Engineer: The target is a bacterial HMA domain-containing protein: MEKITVKIEGMMCGMCEAHINDVIRRIYPKAKKLVVSRKRNEAAFVSDEPVDEETLRKSIAETGYTFVSYASEPYEKKGLFG

The starting antibody Fv, numbered sequentially along each chain, is: VH: QVQLVQSGAEVKKPGSSVKVSCKASGYTFTDYYMNWVRQAPGQGLEWMGRVFPDSGMADYAEKFKKRVTITADKSTSTAYMELSSLRSEDTAVYYCARALGPGSGFDYWGQGTLVTVSS VL: EIVLTQSPDFQSVTPKEKVTITCSANSALLSMYWYQQKPDQSPKLWVHGTSNLESGVPSRFSGSGSGTDFTLTINSLEAEDAATYYCHHVYNGKHTFGGGTKVEIK

Analyst: Every structure and binding effect here is a computed prediction, not a measurement.

Engineer: Would glycine in place of VL Asn92 be a step backward?

Analyst: Yes, predicted binding worsens. Neither version of this CDR-L3 loop gives a reliable complex, so contacts cannot say why.

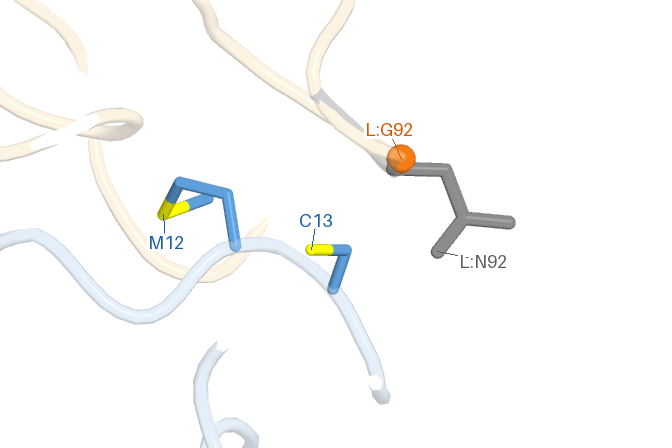
Glycine replacing VL Asn92 near target Met12 and Cys13, old binder overlaid on the new pose, with old side chains gray, new ones orange and target residues blue. Each close-up shows one of several predicted models, with close polar atoms joined by dashes; the text follows the consensus of the predictions, so the two can differ.

Engineer: Does a design with isoleucine in place of VL Asn92 hold on more tightly?

Analyst: Seemingly not; its predicted grip loosens. Its placement on the target is also uncertain, leaving the loss unexplained.

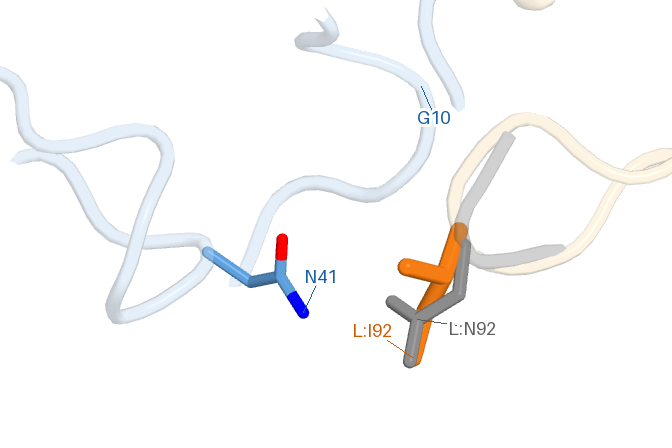
Isoleucine replacing VL Asn92 near target Gly10 and Asn41, old binder overlaid on the new pose.

Engineer: In the model, does arginine in place of VL Val90 tighten or loosen the complex?

Analyst: It loosens the modelled complex. This CDR-L3 substitution yields no dependable pose to interpret, and the starting design remains the reference.

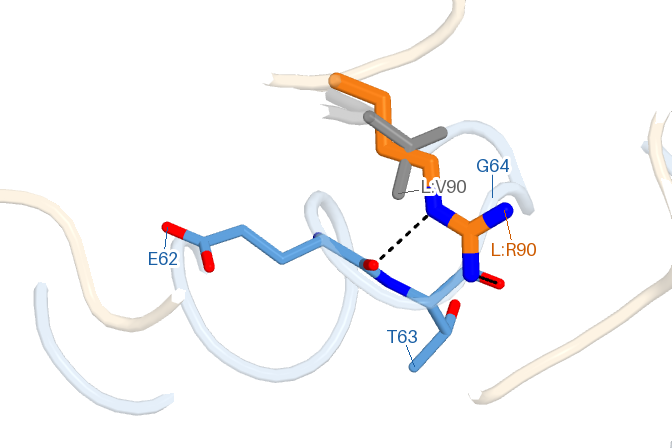
Arginine replacing VL Val90, with target Glu62, Thr63 and Gly64.

Engineer: Does leucine in place of VH Gly101 raise, lower or preserve binding?

Analyst: It raises predicted binding greatly. A defined complex emerges, with this CDR-H3 leucine resting against the target's helical His19. Glycine has no side chain, so the added nonpolar surface plausibly anchors the loop. This becomes the reference.

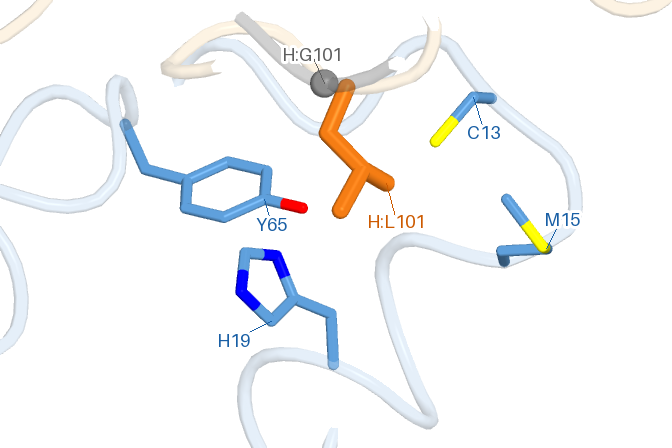
Leucine replacing VH Gly101, with target Cys13, Met15, His19 and Tyr65.

Engineer: Would alanine in place of VH Tyr33 set the binder back?

Analyst: Yes, predicted binding worsens. The CDR-H1 tyrosine hydrogen-bonds to the backbone of target Gly10 and lies against Met12 and Cys13 in the same loop. Alanine does neither, and nearby contacts rearrange, with VH Phe52 losing target Cys13.

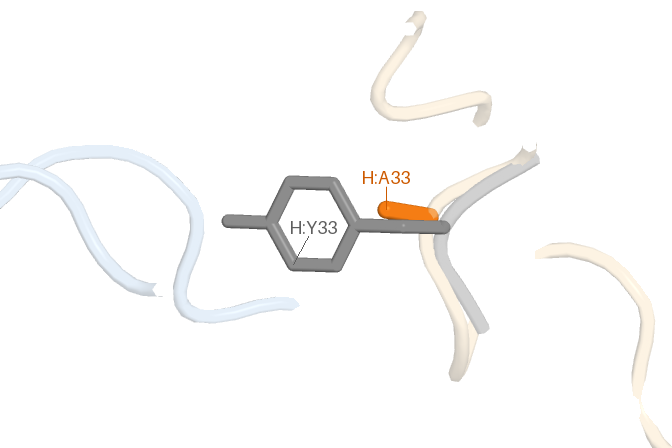
Alanine replacing VH Tyr33, old binder overlaid on the new pose, with no target residue close enough to draw.

Engineer: Is the grip tighter with alanine in place of VL Tyr91?

Analyst: Seemingly not; the predicted grip loosens sharply. The CDR-L3 ring covers Ala61 and Glu62 on a target helix, whereas alanine only grazes Ala61. New backbone hydrogen bonds elsewhere apparently cannot make up for that surface.

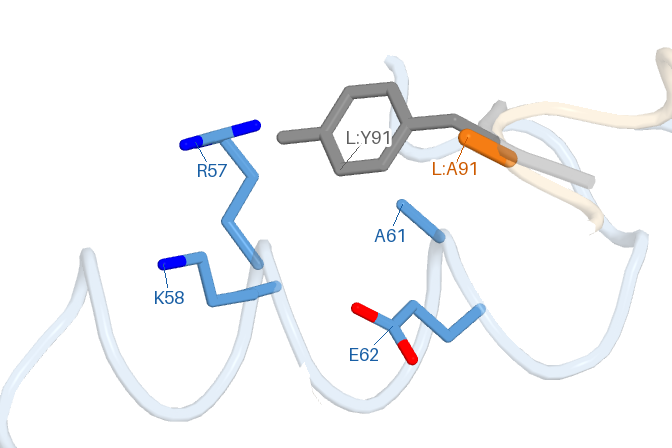
Alanine replacing VL Tyr91, with target Arg57, Lys58, Ala61 and Glu62.

Engineer: Does aspartate in place of VH Phe52 tighten or loosen the complex?

Analyst: It loosens the modelled complex greatly, leaving no trustworthy pose. The CDR-H2 phenylalanine sits against target Met12 and Cys13, and a small charged group probably suits these sulfur-containing, largely nonpolar neighbours poorly.

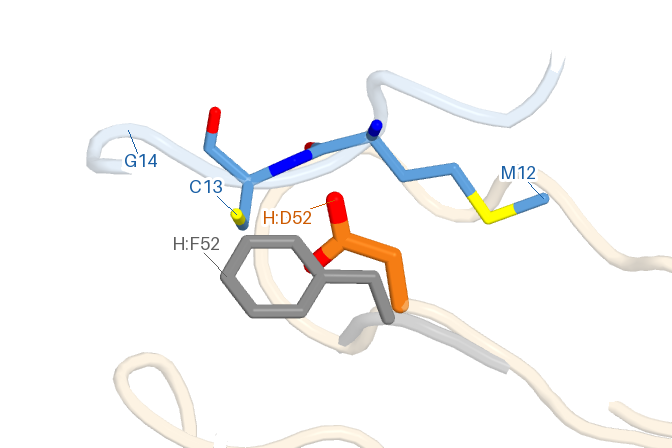
Aspartate replacing VH Phe52, overlaid on the earlier pose, with target Met12, Cys13 and Gly14.

Engineer: What does asparagine in place of VL Tyr91 do to binding?

Analyst: It lowers predicted binding. Like alanine, it merely brushes target Ala61, and VL His89 also loses its hydrogen bond to target Glu62. Both replacements suggest that the ring's broad surface matters.

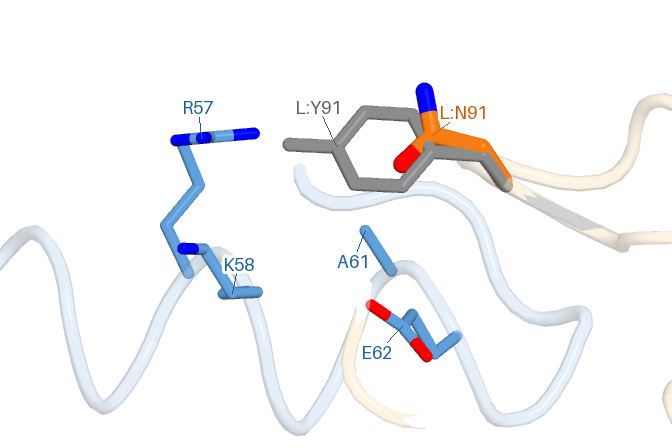
Asparagine replacing VL Tyr91, with target Arg57, Lys58, Ala61 and Glu62.

Engineer: Would histidine in place of VH Leu101 be a step backward?

Analyst: Yes, predicted binding worsens. Histidine keeps the contact with target His19 and adds a hydrogen bond to it, but VL Leu29, Val90 and Tyr91 lose packing. Burying a polar ring may cost more than its bond repays.

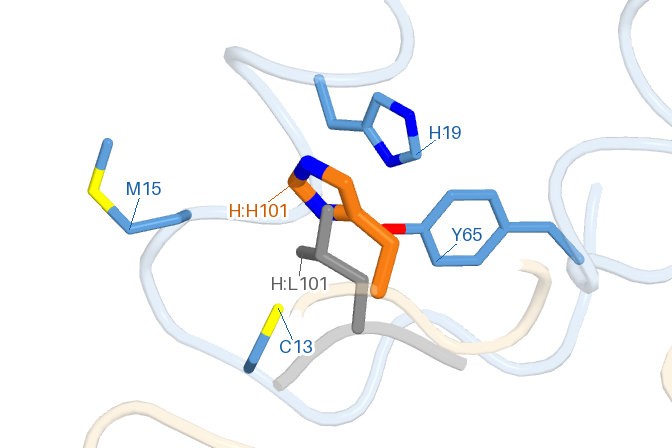
Histidine replacing VH Leu101, with target Cys13, Met15, His19 and Tyr65.

Engineer: On the present reference, does arginine in place of VL Val90 give a firmer hold?

Analyst: Seemingly not; the predicted grip stays similar. Valine's packing against target Gly64 gives way to a hydrogen bond with the backbone of target Glu62, apparently an even trade. Valine stays.

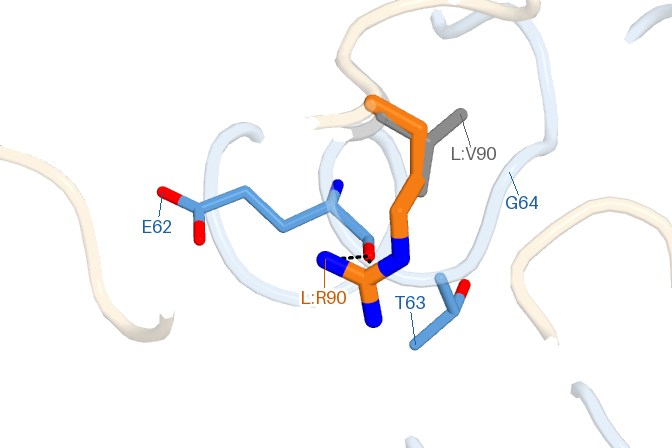
Arginine replacing VL Val90, with target Glu62, Thr63 and Gly64.

Engineer: Do histidine in place of VH Leu101 and aspartate in place of VL Leu29 together tighten or loosen the complex?

Analyst: They loosen the modelled complex severely, and its geometry becomes uncertain. The leucines had contacted target His19 and Glu62, respectively. Histidine alone does less harm, so the CDR-L1 aspartate may add repulsion from Glu62, though it is never tried alone.

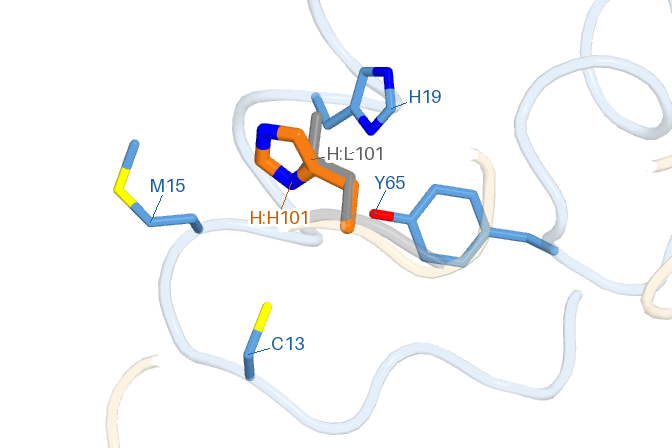
Histidine replacing VH Leu101 in the paired design, with target Cys13, Met15, His19 and Tyr65.

Engineer: Does tyrosine in place of VL Ser31 raise, lower or preserve binding?

Analyst: It raises predicted binding. The CDR-L1 serine hardly reaches target Glu62, while tyrosine lies against it and hydrogen-bonds to its backbone. That reach seems to outweigh packing lost by VL Leu29 and Val90. This is the new reference.

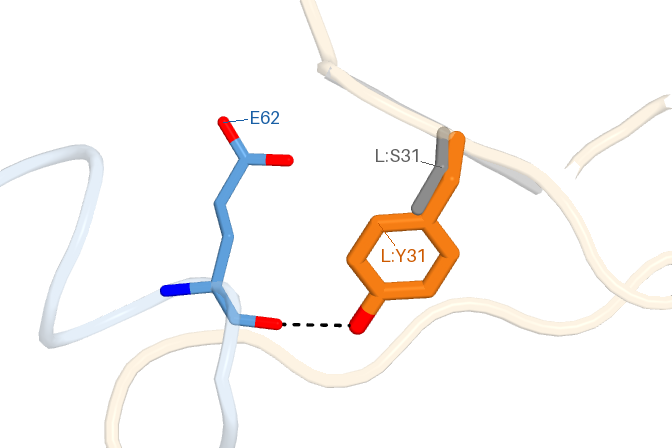
Tyrosine replacing VL Ser31, with target Glu62.

Engineer: Would glycine in place of VH Ser104, with arginine in place of VH Gly105, be a step backward?

Analyst: No, a predicted step forward, and both join the reference. Neither CDR-H3 position touches the target consistently, before or after, so the effect may be indirect, and neither can be credited alone. VL Leu30 and Val90 gain packing against target Ser59 and Gly64, while VL Tyr31 now bonds to target Glu62 through its own backbone. Some other VL contacts disappear.

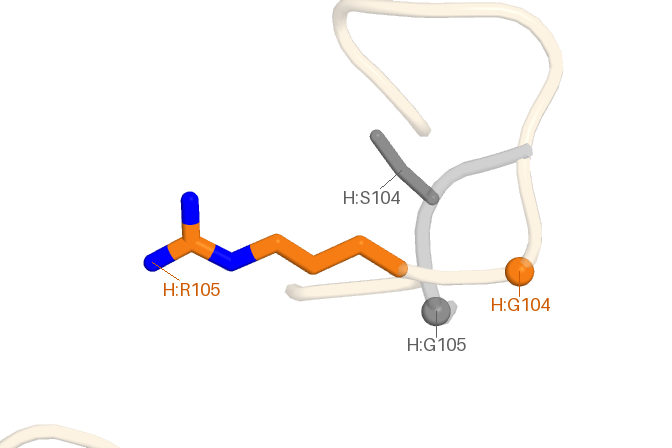
Glycine replacing VH Ser104 and arginine replacing VH Gly105, with no target residue close enough to draw.

Engineer: Does the design with threonine in place of VH Phe52 hold on more tightly?

Analyst: Seemingly not; its predicted grip loosens. Threonine keeps target Met12 but loses Cys13. Taken with aspartate, this suggests a need for a large nonpolar side chain spanning both.

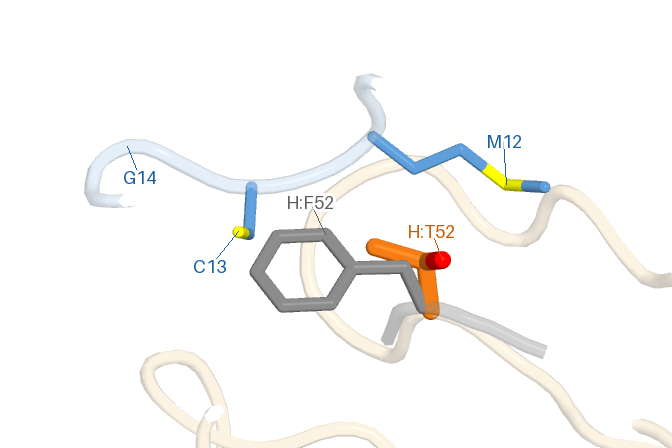
Threonine replacing VH Phe52, with target Met12, Cys13 and Gly14.

Engineer: Does phenylalanine in place of VL Leu29 tighten or loosen the complex?

Analyst: Neither; the modelled complex is about as tight. Leucine now only skims target Lys58 and Glu62. Phenylalanine settles against Glu62, but VL Tyr31 and Val90 lose packing, perhaps cancelling the gain. Leucine stays.

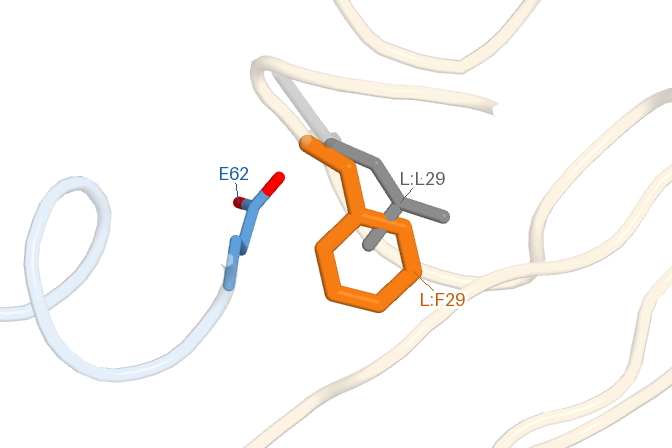
Phenylalanine replacing VL Leu29, with target Glu62.

Engineer: What happens to binding with glutamine in place of VH Arg50?

Analyst: Predicted binding drops steeply, and the complex is no longer well defined. This CDR-H2 arginine only grazes target Gly10, Met12 and Gly64, so direct contacts do not explain the drop. Its charge or its support of neighbouring side chains may matter.

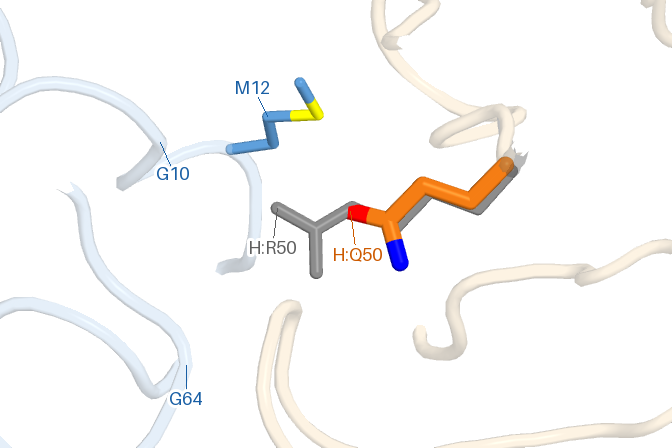
Glutamine replacing VH Arg50, overlaid on the earlier pose, with target Gly10, Met12 and Gly64.

Engineer: Would threonine in place of VH Ala58, with alanine in place of VL Leu29, be a step backward?

Analyst: No, in the prediction it is more like standing still. Before and after, the VH position in CDR-H2 just brushes target Met12, and the VL position target Glu62. Both seem peripheral, although VL Val90 and Tyr91 lose some packing. Neither substitution is kept.

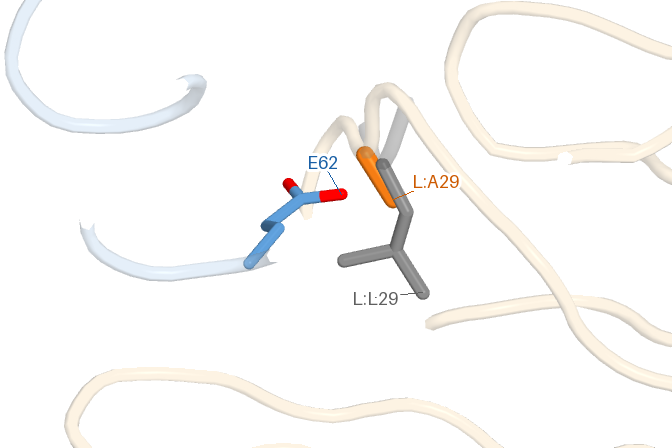
Alanine replacing VL Leu29 in the paired design, with target Glu62.

Engineer: Which design comes out best overall?

Analyst: The one carrying VH Leu101, Gly104 and Arg105 with VL Tyr31, predicted to bind far better than the start and with a confidently modelled interface: VH: QVQLVQSGAEVKKPGSSVKVSCKASGYTFTDYYMNWVRQAPGQGLEWMGRVFPDSGMADYAEKFKKRVTITADKSTSTAYMELSSLRSEDTAVYYCARALLPGGRFDYWGQGTLVTVSS VL: EIVLTQSPDFQSVTPKEKVTITCSANSALLYMYWYQQKPDQSPKLWVHGTSNLESGVPSRFSGSGSGTDFTLTINSLEAEDAATYYCHHVYNGKHTFGGGTKVEIK

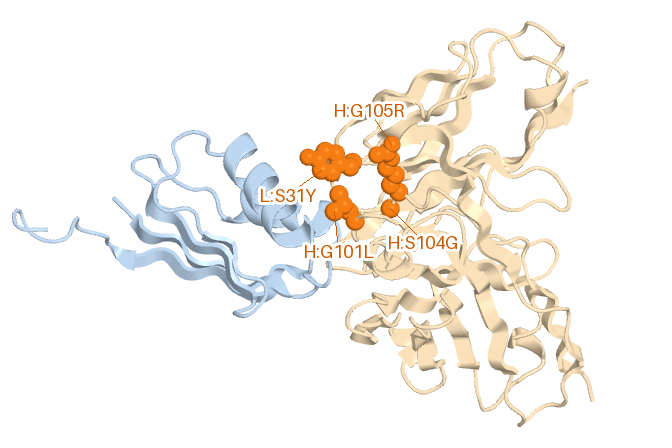
The whole final complex, target pale blue and binder pale orange, with side chains that differ from the start as orange spheres.

Engineer: What does this target want from a binder?

Analyst: The predictions favor broad side chains on three patches. The target's Gly10 to Cys13 loop takes the aromatics VH Tyr33 and Phe52, with tyrosine also bonding to its backbone. The target's helical Met15 and His19 take a nonpolar side chain, VH Leu101. The target's helix around Ala61 and Glu62 takes VL Tyr31 and Tyr91, supported by backbone hydrogen bonds from VH Gly103 to target Thr63 and from VL Asn92 to target Ala61.

They also favor keeping VH Arg50 and the VH Gly104 and Arg105 pair, despite little direct contact. VL positions 29 and 90 show some tolerance once the complex is defined. The predictions argue against shrinking the aromatics, putting histidine at VH 101, and placing an acidic side chain at VH 52 or, less certainly, beside target Glu62.